# Reshaping a nanobody against a suppressor of kinetochore protein

The target is a mutant suppressor of kinetochore protein from Alveolata, possibly a single domain of it: MSDDAAAVKVRTSDGVVVSIPLKAACFSILVKNMVDDASGSINDEEIPLPNVSSKILNKVVQWCEYHVNNPVSVINKPLKMGGRLRDNGVSEWDDKFLELPEKELFDVMLAANFMDIKPLLELCCASLFI

The binder starts as this 125-residue nanobody: DVQLVESGGGLVQPGGSLRLSCAASGRAFSDLNMGWFRQAPGKEREFVVAISRGGTTYDAVSLEGRFTISRDNAKNTVYLQINSLRPEDTAVYYCASWASPSGAIGYTADDYDYWGQGTLVTVSS

Here is the predicted structure of the unmutated complex.
Amino acid sequence: MSDDAAAVKVRTSDGVVVSIPLKAACFSILVKNMVDDASGSINDEEIPLPNVSSKILNKVVQWCEYHVNNPVSVINKPLKMGGRLRDNGVSEWDDKFLELPEKELFDVMLAANFMDIKPLLELCCASLFI
Amino acid sequence: DVQLVESGGGLVQPGGSLRLSCAASGRAFSDLNMGWFRQAPGKEREFVVAISRGGTTYDAVSLEGRFTISRDNAKNTVYLQINSLRPEDTAVYYCASWASPSGAIGYTADDYDYWGQGTLVTVSS
Repeated sequence: MSDDAAAVKVRTSDGVVVSIPLKAACFSILVKNMVDDASGSINDEEIPLPNVSSKILNKVVQWCEYHVNNPVSVINKPLKMGGRLRDNGVSEWDDKFLELPEKELFDVMLAANFMDIKPLLELCCASLFI
Repeated sequence: DVQLVESGGGLVQPGGSLRLSCAASGRAFSDLNMGWFRQAPGKEREFVVAISRGGTTYDAVSLEGRFTISRDNAKNTVYLQINSLRPEDTAVYYCASWASPSGAIGYTADDYDYWGQGTLVTVSS
């Protein structure tokens, strides 16, 4: 099995098993630490995500999958309030990714925090407070 | 537009296995999220499994890991491997896709833009 075929299984709060390619999954430090702790049986264990629904995880995974092959934006600081995220160094793809209802964006932010996906967390925070 | 054609359905014995194929055409297959649904007689179309363009798979826990989705981007084809077949798996199986980069993997038929004709799987009782 090649490294590209390796995957990490997670179980969402609503009972969906999601098998995420390792490269995308490793944006999450939570997942990466559990992979590092596992002794060669990574594909057999389901990592519980008791506070992340499958709907929200789908958005998180979409972001992670895109950025496997595309650089993560570096957000300019200080943020220019009242402007667009694209004026603060956020790519067009990330800007469009963040076009979500505010409640959903907040839930993505919470999931990114729980899963320890720092660049996604920073992106969501910037979007919510600009 | 995307055209999807399923194949591989048929009559199988309980405990057997079957592999369904879905050939896609019409736009870049590597940009498509793909899913399998099924519809038993008298029931609504039910989510089975899905695979994102990036290779992430989504399984309903109720199906106990008996259904495995995979994709071969070189052949523009998605597969459904069905193991340990049971009579309750008898249904028409549909391949579906959506191309929107902003869409999340969905669990209802309304989340999918394109559909195949379906292929019948019958598990003898």

The site combines the target's strand and loop residues from Arg11 to Pro21, a helical face from Ser54 to Tyr66, and a second helical patch formed by Trp93, Lys96 and Phe97. Initially, the nanobody's CDR2 loop pairs backbone to backbone with target Val17 and Ser19 and reaches across to Glu65, while CDR3 lies along the first helix.

Every effect on binding described here is computed, as is every structure, and none is measured. Numbering is sequential along each chain and follows no antibody scheme. Each candidate is made from, and compared with, the best design so far, called the baseline.

1. Isoleucine 105 to alanine shortens a CDR3 residue that rests against target Asn58 and hydrogen bonds to it through the backbone. The candidate is superior by the score and becomes the baseline. The backbone bond survives, and binder Ala104 now meets target Lys59, so the smaller side chain may let the loop settle closer.

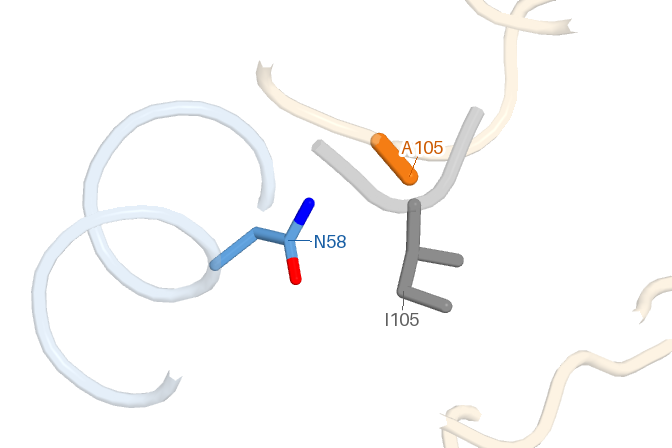
Isoleucine 105 to alanine beside target Asn58, with the old side chain gray, the new one orange and target residues blue. Here and below, any dashes link polar atoms that lie close in one sampled model; some don't hold up in repeat predictions, and the text doesn't count them.

2. Glycine 54 to methionine comes with tyrosine 58 to lysine. The glycine grazes target Pro21 and Glu65, while the tyrosine lies against Val16, Val18 and Asn58, hydrogen bonding to the last. The pair is predicted to be severely damaging, and no reliable binding pose emerges. Losing the ring that covers both valines is a plausible cause, though neither substitution is tested alone.

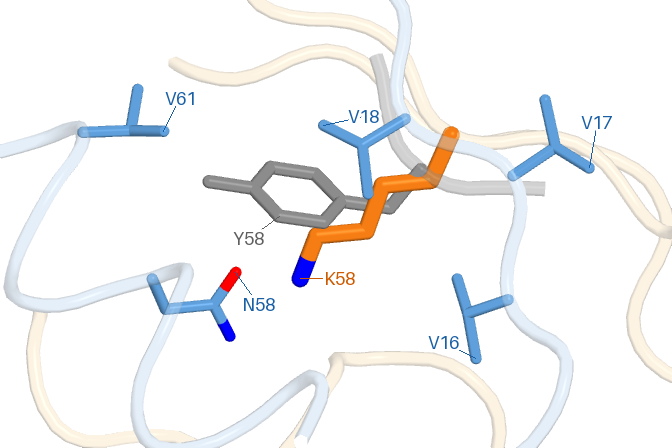
Tyrosine 58 to lysine, near target Val16, Val18 and Asn58.

3. Arginine 53 to tryptophan changes a residue with no consistent partner, and alanine 104 to glycine removes a methyl group touching target Lys59. This candidate outperforms the baseline in silico, and both substitutions are kept. Trp53 lies against target Glu65 and Tyr66, while Gly104 only skims the helix. Binder Trp98 also reaches target Gln62, and binder Pro101 meets target Trp93 and Phe97. The new ring, a more flexible CDR3 or both could be responsible.

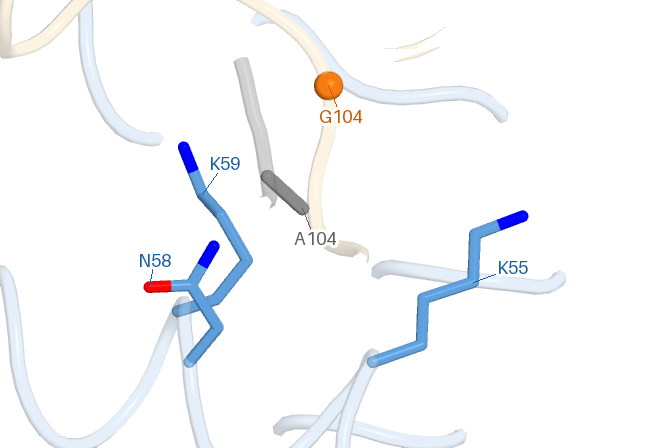
Alanine 104 to glycine, near target Lys55, Asn58 and Lys59.

4. Tyrosine 107 to arginine replaces a ring resting on target Ser54. It is predicted to be advantageous and is carried forward. Arg107 touches target Asp14 and Val16 and hydrogen bonds to the backbone of Asp14 and Gly15. A long, positive hydrogen bond donor probably suits this acidic turn.

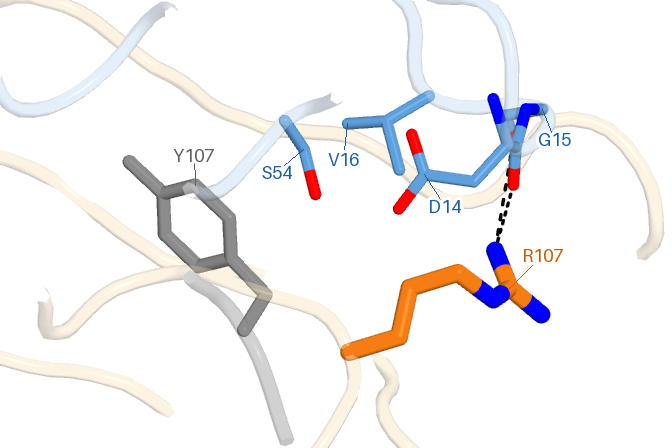
Tyrosine 107 to arginine near target Asp14, Gly15, Val16 and Ser54, with the old binder overlaid on the new pose.

5. Glycine 54 to arginine is paired with serine 100 to threonine. The glycine sits loosely by target Pro21 and Glu65, and the serine hydrogen bonds to Gln62. The pair is predicted to be tolerated without gain, so the baseline stays. Arg54 engages target Glu65 and Val68, while Thr100 trades the hydrogen bond for packing against Gln62 and Trp93. Contacts lost by binder Trp53 and Thr56 may offset these additions.

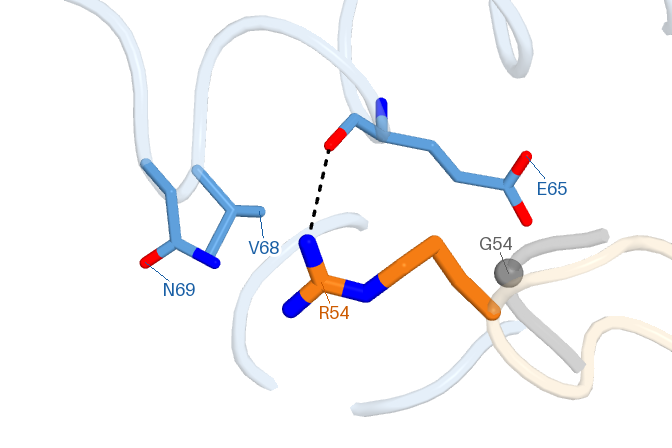
Glycine 54 to arginine, near target Glu65, Val68 and Asn69.

6. Alanine 105 to leucine enlarges a residue that now only brushes target Ser54 and Asn58. The candidate is far inferior by the score. Leu105 presses against Asn58, but binder Val61 loses touch with target Val16. Since alanine also beats isoleucine, bulk here probably shifts how the nanobody sits.

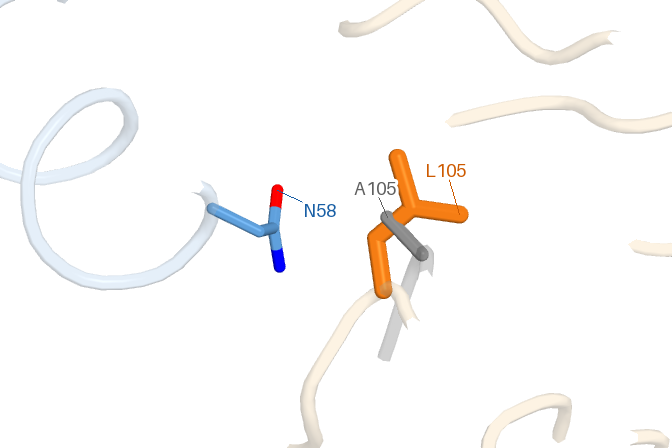
Alanine 105 to leucine, beside target Asn58.

7. Serine 102 to glycine strips the side chain from a residue in faint contact with target Lys59 and Gln62. It is predicted to be harmless but no better, and is not adopted. Gly102 makes a backbone hydrogen bond to Gln62, and the serine side chain appears dispensable.

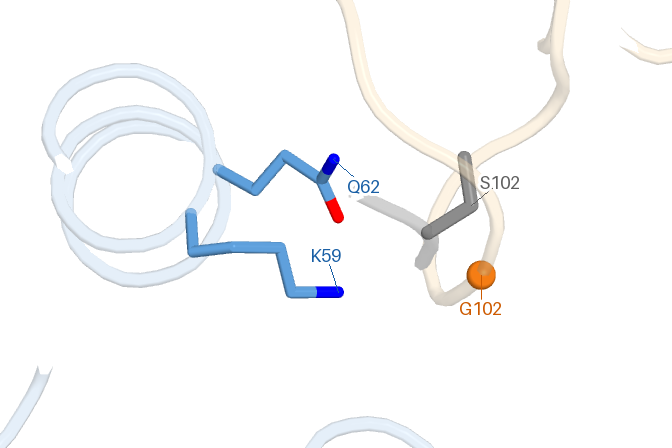
Serine 102 to glycine, near target Lys59 and Gln62.

8. Glycine 103 to tryptophan puts a large ring where CDR3 skims target Asn58 and Lys59. It underperforms badly in silico. Trp103 reaches target Lys59 and Leu100, and binder Arg107 rearranges its bonds, gaining a salt bridge to Asp14. However, binder Pro101 leaves target Phe97, and binder Asp111 loses its salt bridge to target Lys55. Making room for the ring seems to disturb the whole loop.

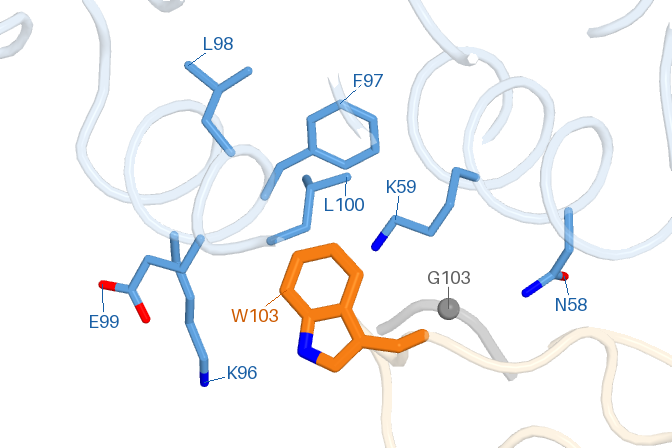
Glycine 103 to tryptophan, among target residues including Lys59, Phe97 and Leu100.

9. Serine 100 to proline and serine 102 to threonine arrive together. The first serine hydrogen bonds to target Gln62, and the second grazes Lys59 and Gln62. The combination is predicted to be very harmful. Pro100 touches Gln62 without the bond, Thr102 scarcely reaches Lys96, and binder Val61 leaves target Val16. A lost hydroxyl or a stiffer loop could explain it, but the two substitutions cannot be separated.

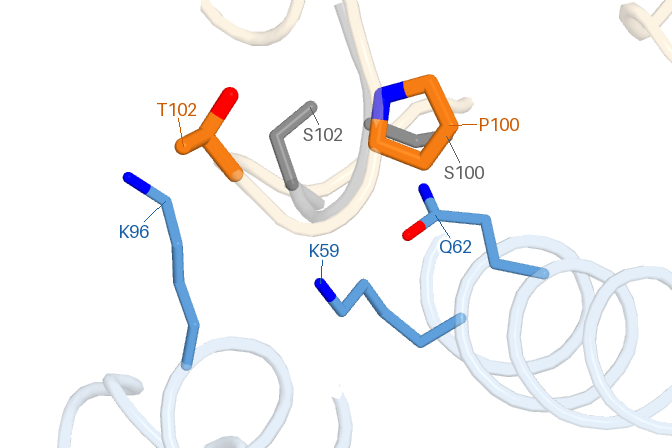
Serine 100 to proline and serine 102 to threonine, near target Lys59, Gln62 and Lys96.

10. Threonine 56 to asparagine accompanies tyrosine 58 to tryptophan. The threonine nestles against target Ile20 and Val61 and hydrogen bonds to Glu65, while the tyrosine covers Val16, Val18 and Asn58. By the score, the result is greatly inferior, and the nanobody cannot be placed with confidence. Asparagine lacks threonine's methyl group and tryptophan needs more room, so either might spoil the fit.

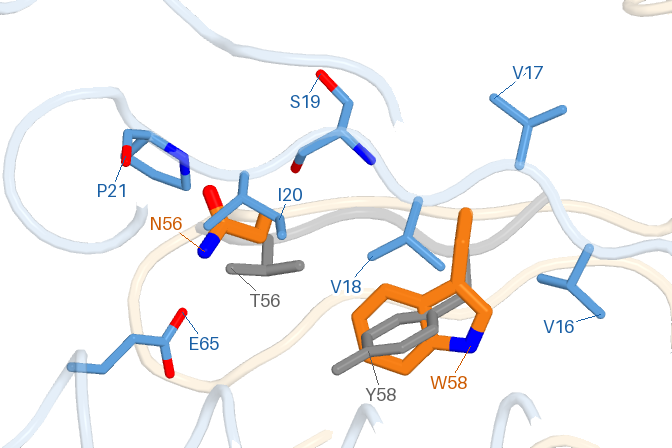
Threonine 56 to asparagine and tyrosine 58 to tryptophan, overlaid on the earlier pose beside target Val16 through Pro21 and Glu65.

11. Serine 102 to aspartate adds negative charge at a position lightly touching target Lys59 and Gln62. It is predicted to be strongly damaging, even though Asp102 forms a salt bridge with target Lys96. The contacts do not explain the drop.

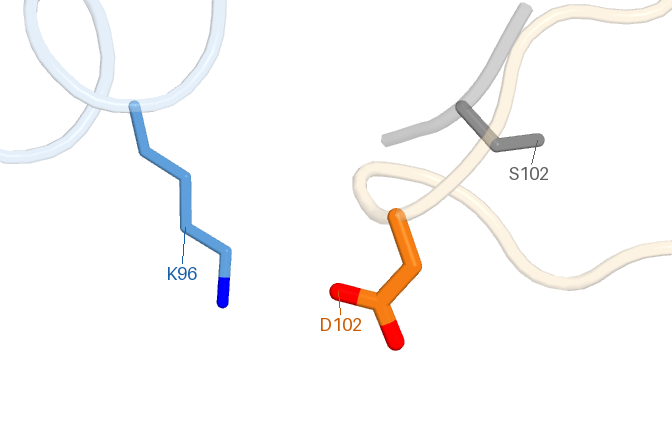
Serine 102 to aspartate beside target Lys96, with the old binder overlaid on the new pose.

12. Threonine 57 to phenylalanine alters a residue whose backbone pairs with that of target Ser19. The candidate underperforms by a wide margin in silico. The pairing persists, so the contacts offer no explanation. Possibly the branched threonine helps hold this stretch in a strand shape.

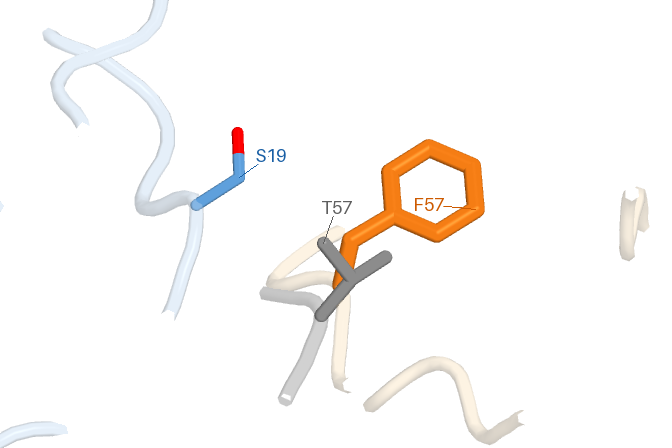
Threonine 57 to phenylalanine, beside target Ser19.

13. Threonine 56 to asparagine returns, now with proline 101 to lysine. The threonine contacts target Ile20, Val61 and Glu65, and the proline sits against Trp93, Lys96 and Phe97. The pair is predicted to be highly harmful and yields no dependable pose. Both substitutions bring more polar groups to largely nonpolar patches, so either could be the cause.

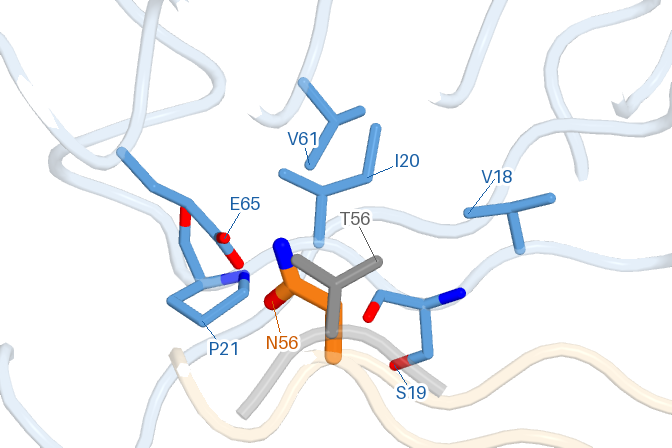
Threonine 56 to asparagine, overlaid on the earlier pose near target Ile20, Val61 and Glu65.

14. Serine 100 to alanine removes the hydroxyl that bonds to target Gln62. This is far inferior by the score. Ala100 still touches Gln62, but binder Val61 and Asp111 lose their respective holds on target Val16 and Lys55. Since threonine is tolerated in candidate 5 without that hydrogen bond, a hydroxyl may matter mainly for loop shape.

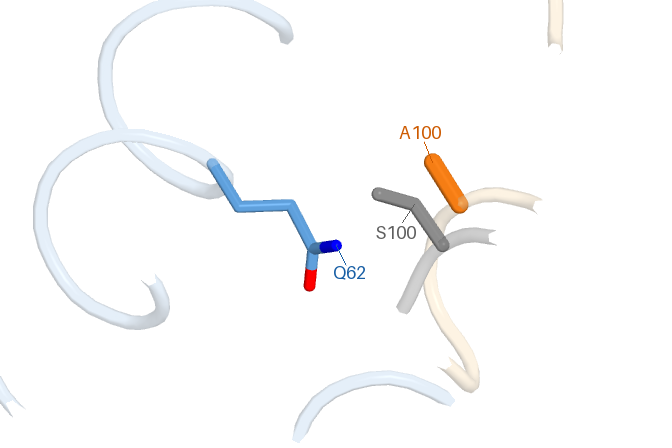
Serine 100 to alanine, beside target Gln62.

15. Serine 52 to glutamate replaces a hydrogen bond partner of target Glu65. It is predicted to be very damaging. Glu52 ends up against Glu65, probably turning a favorable bond into repulsion between two negative charges.

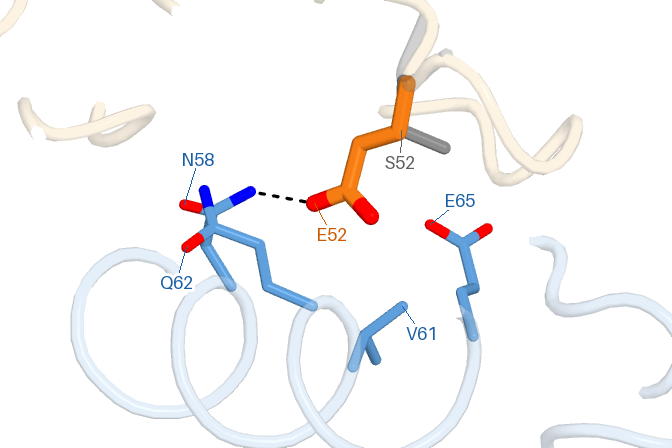
Serine 52 to glutamate, near target Asn58, Val61, Gln62 and Glu65.

16. Glycine 54 to alanine is combined with alanine 99 to glutamate. The glycine brushes target Pro21 and Glu65, and the alanine has no lasting target contact. The pair is predicted to be helpful and becomes the baseline. Ala54 rests against Glu65 and Glu99 finds no steady partner, while binder Trp53 leaves target Tyr66 and binder Thr56 loses its backbone bond to Glu65. The added methyl may help, but the contacts do not settle which substitution matters.

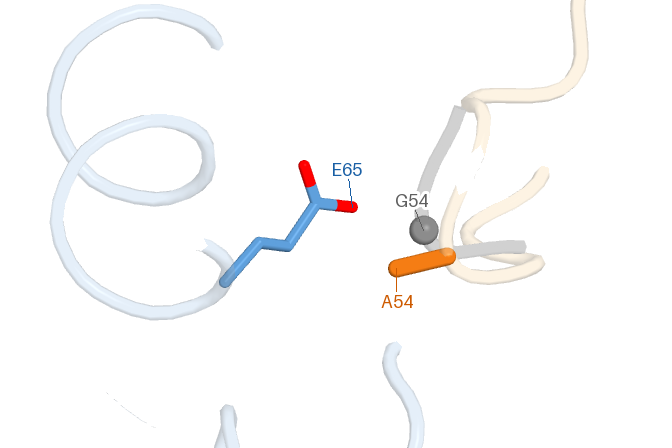
Glycine 54 to alanine, beside target Glu65.

17. Serine 52 to tyrosine swaps the small residue bonded to target Glu65 for an aromatic one. It underperforms heavily in silico, with no trustworthy pose. Tyrosine also carries a hydroxyl, so size is the likely problem.

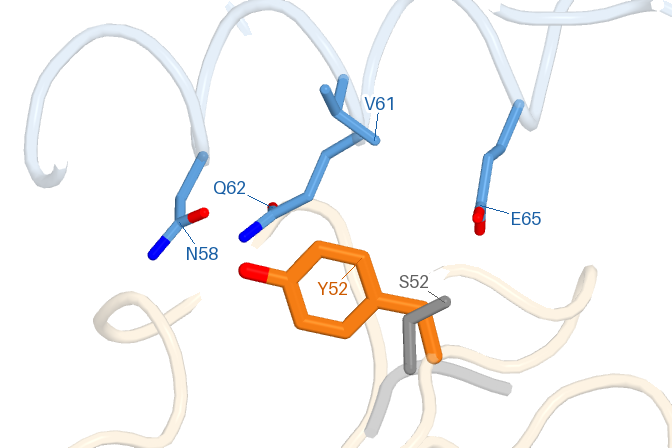
Serine 52 to tyrosine, near target Asn58, Val61, Gln62 and Glu65.

Candidate 16 is the best design overall, far superior to the start by the score and with a confidently predicted interface. It carries arginine 53 to tryptophan, glycine 54 to alanine, alanine 99 to glutamate, alanine 104 to glycine, isoleucine 105 to alanine and tyrosine 107 to arginine.

Its sequence is: DVQLVESGGGLVQPGGSLRLSCAASGRAFSDLNMGWFRQAPGKEREFVVAISWAGTTYDAVSLEGRFTISRDNAKNTVYLQINSLRPEDTAVYYCASWESPSGGAGRTADDYDYWGQGTLVTVSS

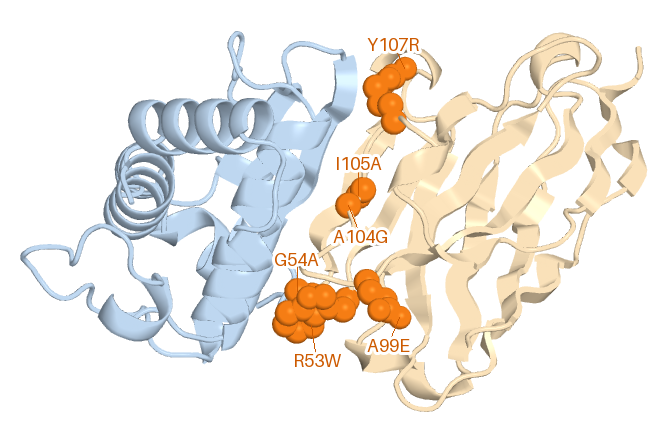
The final complex, with the target pale blue, the binder pale orange and side chains that differ from the start as orange spheres.

For this target, the predictions favor a closely fitted CDR2. Binder Thr57 and Asp59 pair with the target strand, Thr56 and Tyr58 cover its nonpolar side chains, and a small hydroxyl at binder position 52 bonds to target Glu65. Binder Trp53 and Ala54 lean on that same glutamate, while framework Val61 sits against target Arg11, Gly15 and Val16. The preferences at binder positions 53, 54, 56 and 58 rest on paired substitutions only.

In CDR3, the predictions favor a hydroxyl at 100, small uncharged residues from 102 to 105, and arginine at 107 beside target Asp14. Binder Pro101 against the target's aromatic patch and Asp111 opposite target Lys55 complete the modelled interface. The predictions argue against bulk at binder positions 52, 57, 103 and 105 and against negative charge at 52 or 102, even where the new side chain adds a contact.